Mutating a nanobody against a CASTOR ACT domain-containing protein

The target, a CASTOR ACT domain-containing protein: MARMTLAVHSQLYSIHSFSPDASIAAEIFQQDMFFVGKTKDELSVVVPAELNLDSLEEESNWRCIEVIGPLGFSMTGILASVSGALADADISIFAISTFDTDYILVKRDKLSKAIIALKKKNYQITEY

The starting nanobody and first baseline, numbered sequentially like the target: QVQLAESGGGLVQAGGSLRLSCAASGRTSSIYFMGWFRQAPGKERDFVAGIVVGLGLIYYADSVKGRFTITRDNYKNTLYLQMDSLKPEDTAVYYCKGQLHRAGEPGMIAVWGQGTLVTVSS

Every structure and binding outcome here is computed, not measured.

Design 1. The Leu57Tyr+Lys97Gln+Gly107Trp variant's predicted affinity sinks far below the baseline. Originally, Leu57 rests against target Lys38, Lys97 hydrogen-bonds to the backbone of target Phe29, and Gly107's backbone bonds to target Glu66. The variant cannot be placed reliably, and any of these mutations could be responsible.

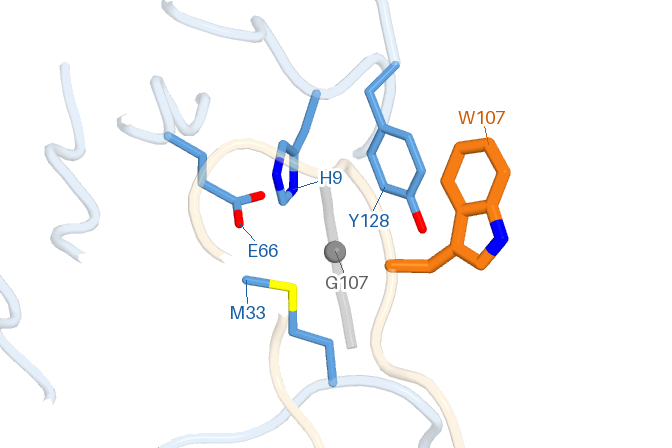
Gly107Trp overlaid on the baseline pose near target Met33, Glu66 and Tyr128, with the old residue gray, the new orange and the target's blue. Throughout, dashed lines are the polar contacts of just the one model drawn; the text goes by what most predictions agree on, which may be fewer bonds.

Design 2. Predicted binding after Phe33Leu+Leu55Ser+Gly104Trp is sharply reduced, with no dependable pose. Binder Phe33 lies against target Phe29 and Phe34, while Leu55 and Gly104 only graze the target. Losing that aromatic contact may hurt, as may crowding tryptophan beside target Ile68 and Leu71.

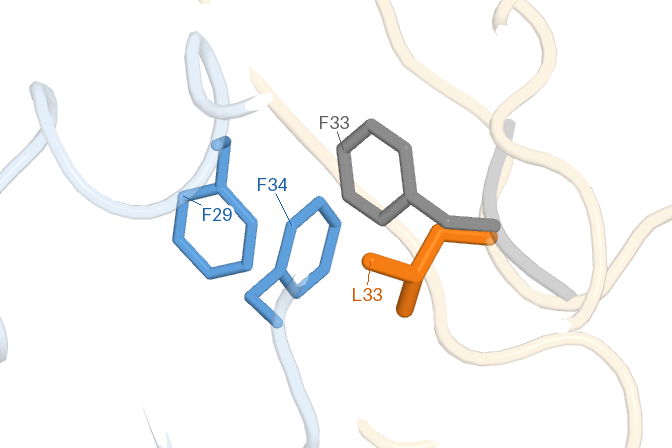
Phe33Leu overlaid on the baseline pose, with target Phe29 and Phe34.

Design 3. The Ser29Phe+Ser30Leu+Val52Ile+Ala103Arg variant is predicted to bind more tightly than the baseline. Arg103 in CDR3 leans on target Leu71 and forms a salt bridge with target Asp100, while binder Arg27 loses its own. Binder Phe29 also settles against Asp100, Leu30 just brushes it, and Ile52 keeps the contact with target Val36. Fuller coverage of these target loops plausibly helps, though the credit is shared. This becomes the baseline.

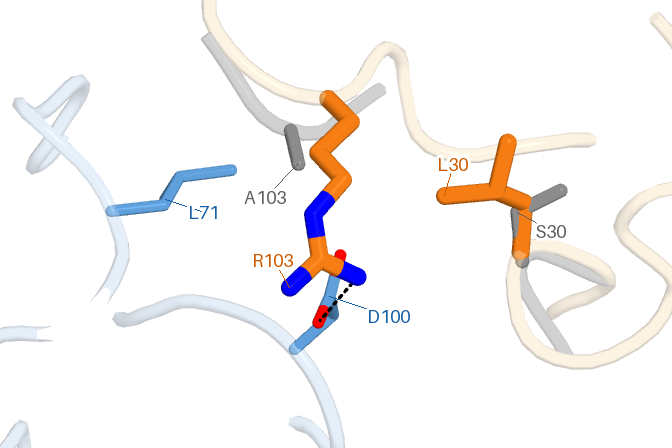
Ala103Arg and Ser30Leu, with target Leu71 and Asp100.

Design 4. With Phe29Asn+His101Gly+Pro106Val+Gly107Glu, binding is expected to be severely compromised. The mutations remove the ring beside target Asp100, His101's hydrogen bonds to target Thr98 and Tyr103, and the proline against target Ala7, Ile68 and Tyr128, and replace the glycine at target Glu66. No trustworthy pose emerges to separate their effects.

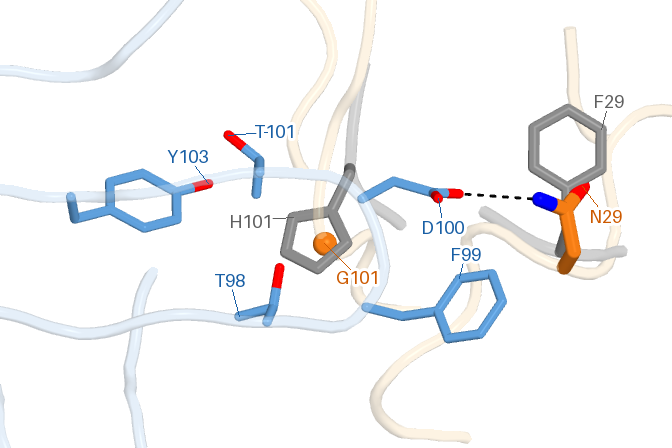
His101Gly and Phe29Asn, with target Thr98, Asp100 and Tyr103.

Design 5. The Phe29Ile+Tyr32Ser+Pro106Ala variant's predicted affinity falls well below the baseline. Ser32 loses Tyr32's packing against target Phe34 and Phe35 and its hydrogen bond to the backbone of target Val36. Ala106 retains only target Tyr128, and Ile29 hardly reaches target Asp100. The smaller side chains apparently give up more than new contacts elsewhere restore.

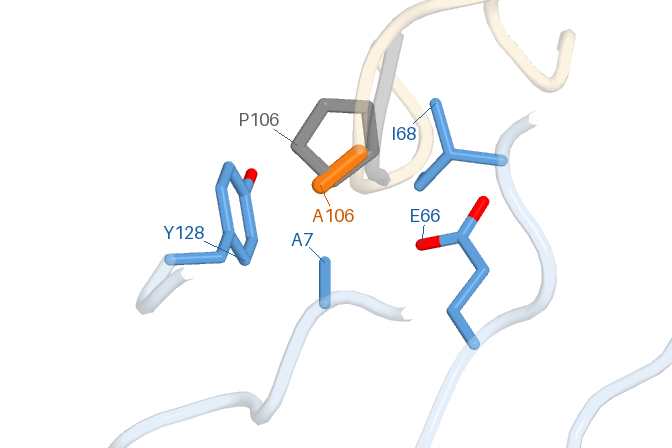
Pro106Ala, with target Ala7, Ile68 and Tyr128.

Design 6. Modelled binding after Tyr59Phe is improved. This CDR2 ring keeps its contacts with target Ile24 and Phe29 and now also meets target Val36 and Leu43. All are hydrophobic, so removing the hydroxyl probably lets the ring settle in without burying a polar group. The mutation joins the baseline.

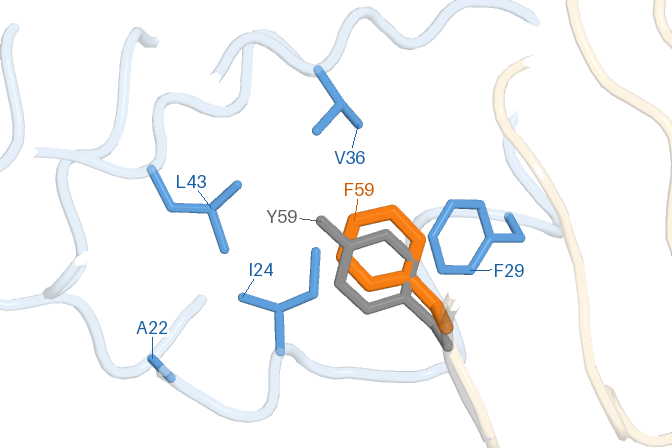
Tyr59Phe, with target Ile24, Phe29, Val36 and Leu43.

Design 7. The Ile52Phe+Phe59Tyr+Arg103Ala+Ile109Leu variant is expected to bind far more weakly than the baseline. Phe52 reaches additional target residues, Phe29 and Phe34, but Tyr59 loses target Val36 and Leu43, and Ala103 gives up the salt bridge to target Asp100. Position 109 stays clear of the target. The two reversions may outweigh any gain at 52.

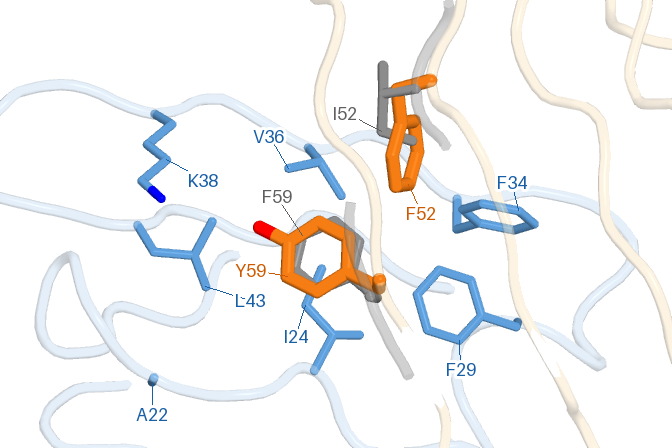
Phe59Tyr and Ile52Phe, with target Ile24, Phe29, Phe34, Val36 and Leu43.

Design 8. If Gly54Asn were made, predicted binding would be about the same. Glycine makes no lasting contact, and asparagine only skims target Ser97, Thr98 and Phe99, suggesting spare room at this edge of CDR2. The baseline stays.

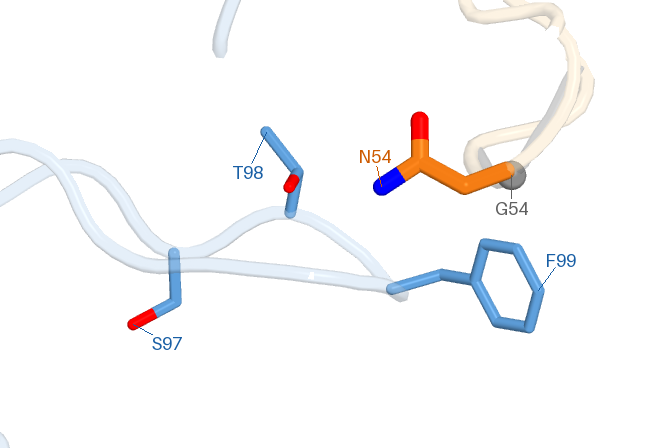
Gly54Asn, with target Ser97, Thr98 and Phe99.

Design 9. The His101Ser+Arg102His+Glu105Lys variant's computed affinity drops below the baseline. In this model, Ser101 loses histidine's packing and hydrogen bonds with target Thr98 and Tyr103. Position 102 remains out of contact, and 105 still only brushes target Glu66 and Ile68. The lost bonds may matter, but so may the altered charges in CDR3.

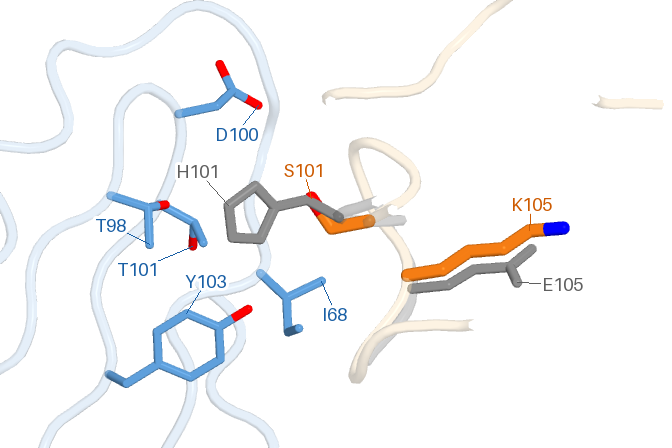
His101Ser and Glu105Lys, with target Ile68, Thr98 and Tyr103.

Design 10. Predicted binding after Gly54Asn+His101Ser+Ile109Glu is improved. This time Ser101 keeps the hydrogen bonds to target Thr98 and Tyr103, so serine's effect seems to depend on its neighbors. Neither Asn54 nor Glu109 holds a steady contact. Elsewhere, binder Phe29 meets target Phe99, Leu30 and Arg103's backbone engage target Asp100, and Phe59 loses target Val36. The loops may have reseated, but no single mutation clearly explains the gain. All three enter the baseline.

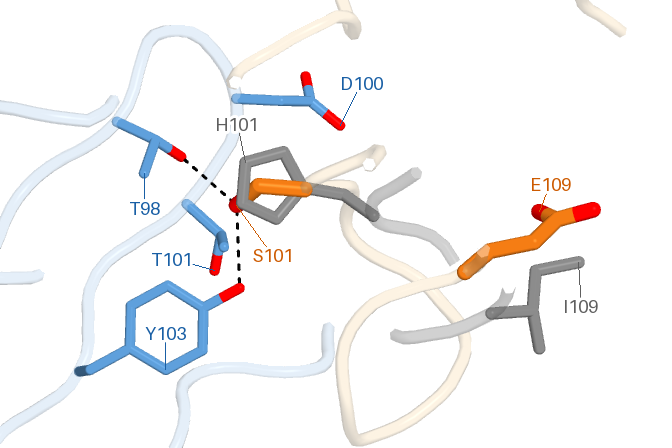
His101Ser and Ile109Glu, with target Thr98, Asp100 and Tyr103.

Design 11. The Val53Ile+Phe59Tyr+Arg103Ala variant is expected to bind much less tightly than the baseline, and its pose is uncertain. Val53 has no stable contact to lose. Arg103, however, lies along target Ile68, Asp100 and Thr101 and hydrogen-bonds to the backbones of target Phe73 and Asp100, beyond alanine's reach. That loss and the restored hydroxyl at 59 are the likeliest causes.

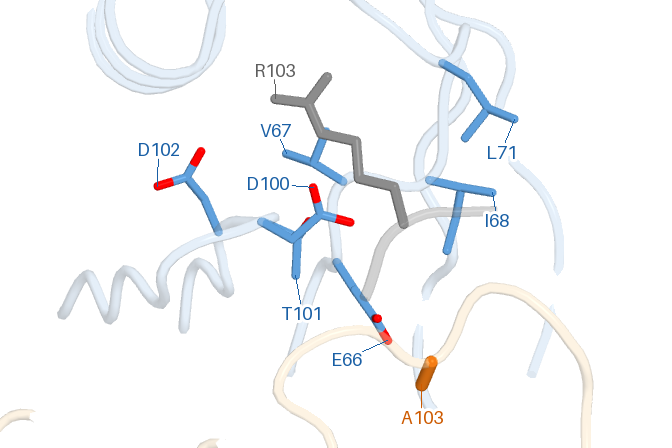
Arg103Ala overlaid on the baseline pose, with target Ile68, Asp100 and Thr101.

Design 12. With Tyr32Phe+Phe59Ile+Arg103Lys, binding is predicted to be badly compromised. Phe32 retains target Phe34 but loses Phe35, Thr98 and the hydrogen bond to Val36. Ile59 falls short of target Leu43. Lys103 touches target Leu71 and Asp100 without arginine's hydrogen bonds. Each swap looks conservative, yet together they suggest that shape and hydrogen-bonding groups matter beyond hydrophobicity or charge.

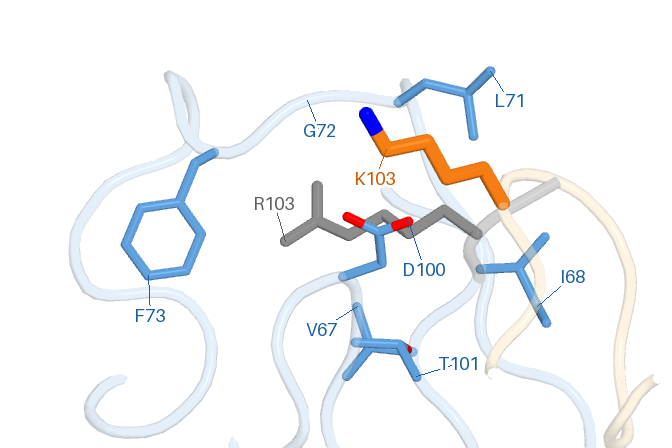
Arg103Lys, with target Leu71, Phe73 and Asp100.

Design 13. The Pro106His variant's predicted affinity sinks far below the baseline, and no reliable pose is found. Proline sits against target Ile68 and Tyr128 and restricts the CDR3 backbone. This lone mutation suggests that the site needs its compact, rigid ring, consistent with the designs carrying valine or alanine here.

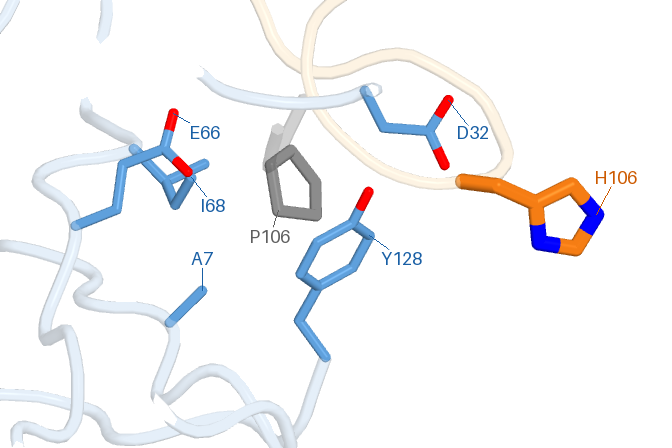
Pro106His overlaid on the baseline pose, with target Ala7, Ile68 and Tyr128.

Design 14. Computed binding after Phe29Leu is reduced. Leucine still touches target Phe99, and binder Phe59 even regains target Val36, so the contacts alone do not explain the drop. A flat aromatic ring at this CDR1 position may simply fit Phe99 better.

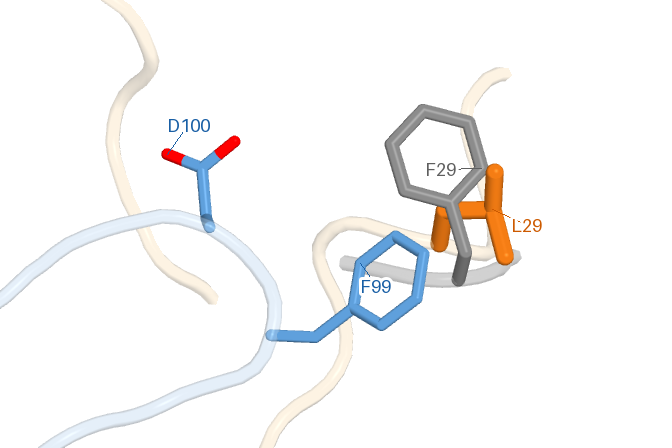
Phe29Leu, with target Phe99 and Asp100.

Design 15. The Gly107Glu variant is predicted to bind far more weakly than the baseline, with no credible pose. Glycine brings the binder backbone close enough to hydrogen-bond with target Glu66. Glutamate could be repelled there, but the tryptophan-bearing design also fares poorly, pointing to limited room or a backbone shape that needs glycine.

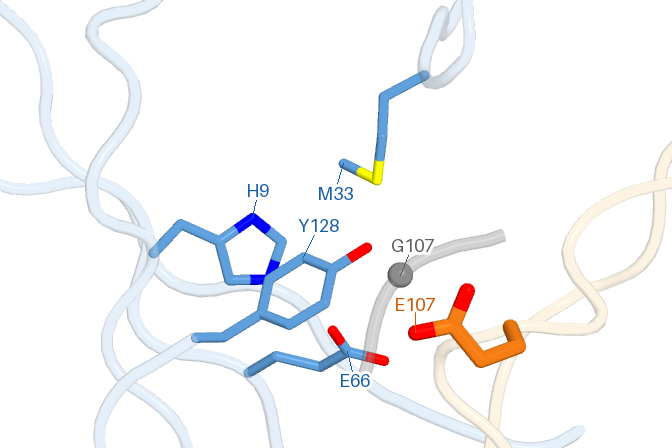
Gly107Glu overlaid on the baseline pose, with target Met33, Glu66 and Tyr128.

Design 16. If Leu30Phe+Gly104Asn+Glu105Ile+Gly107Arg were made, the expected binding would be greatly weakened. In the baseline, Leu30 rests on target Asp100, Glu105 makes only glancing contact, and the backbones of Gly104 and Gly107 bond to target Ile68 and Glu66, respectively. The variant has no dependable pose. Replacing the glycines is a plausible cause, even with a positive charge offered to Glu66, though the effects cannot be separated.

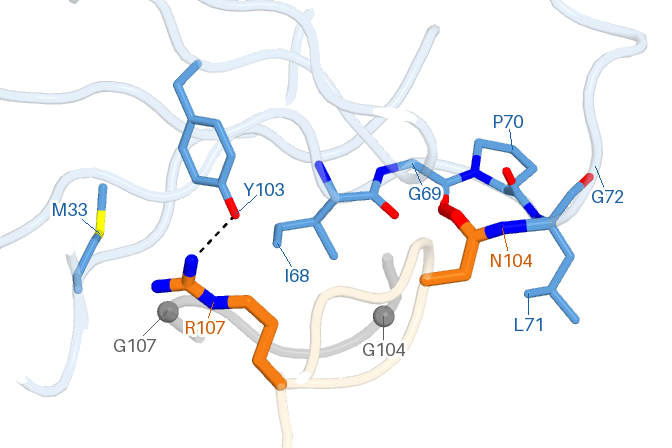
Gly104Asn and Gly107Arg, with target Met33, Ile68 and Leu71.

The best overall is design 10, which carries Ser29Phe+Ser30Leu+Val52Ile+Gly54Asn+Tyr59Phe+His101Ser+Ala103Arg+Ile109Glu. It has a confidently modelled interface and is predicted to bind far better than the start.

Its sequence: QVQLAESGGGLVQAGGSLRLSCAASGRTFLIYFMGWFRQAPGKERDFVAGIIVNLGLIFYADSVKGRFTITRDNYKNTLYLQMDSLKPEDTAVYYCKGQLSRRGEPGMEAVWGQGTLVTVSS

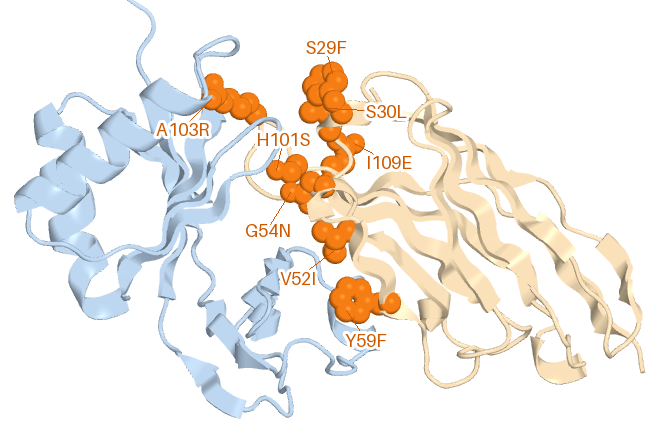
The final complex, with the target pale blue, the binder pale orange and side chains that differ from the start as orange spheres.

For this target, the predictions favor aromatic side chains over its hydrophobic surface. Binder Phe33, Phe37, Phe47 and Phe59 surround target Phe29, and binder Phe29 meets target Phe99. Single mutations support phenylalanine over tyrosine at 59 and over leucine at 29. Tyrosine appears to suit 32, packing against target Phe34 and Phe35 while bonding to the backbone of target Val36.

In CDR3, the predictions favor Pro106 against target Ile68 and Tyr128 and Gly107 beside target Glu66, both backed by single mutations. Combined mutations also point to arginine at 103 near target Asp100, glycine at 104, and a hydrogen-bonding side chain at 101 for target Thr98 and Tyr103. Position 54 seems more tolerant. The changes to avoid are adding side chains at 104 or 107, replacing Pro106, shrinking the interface aromatics, and removing the hydrogen-bonding groups of Tyr32 and Arg103.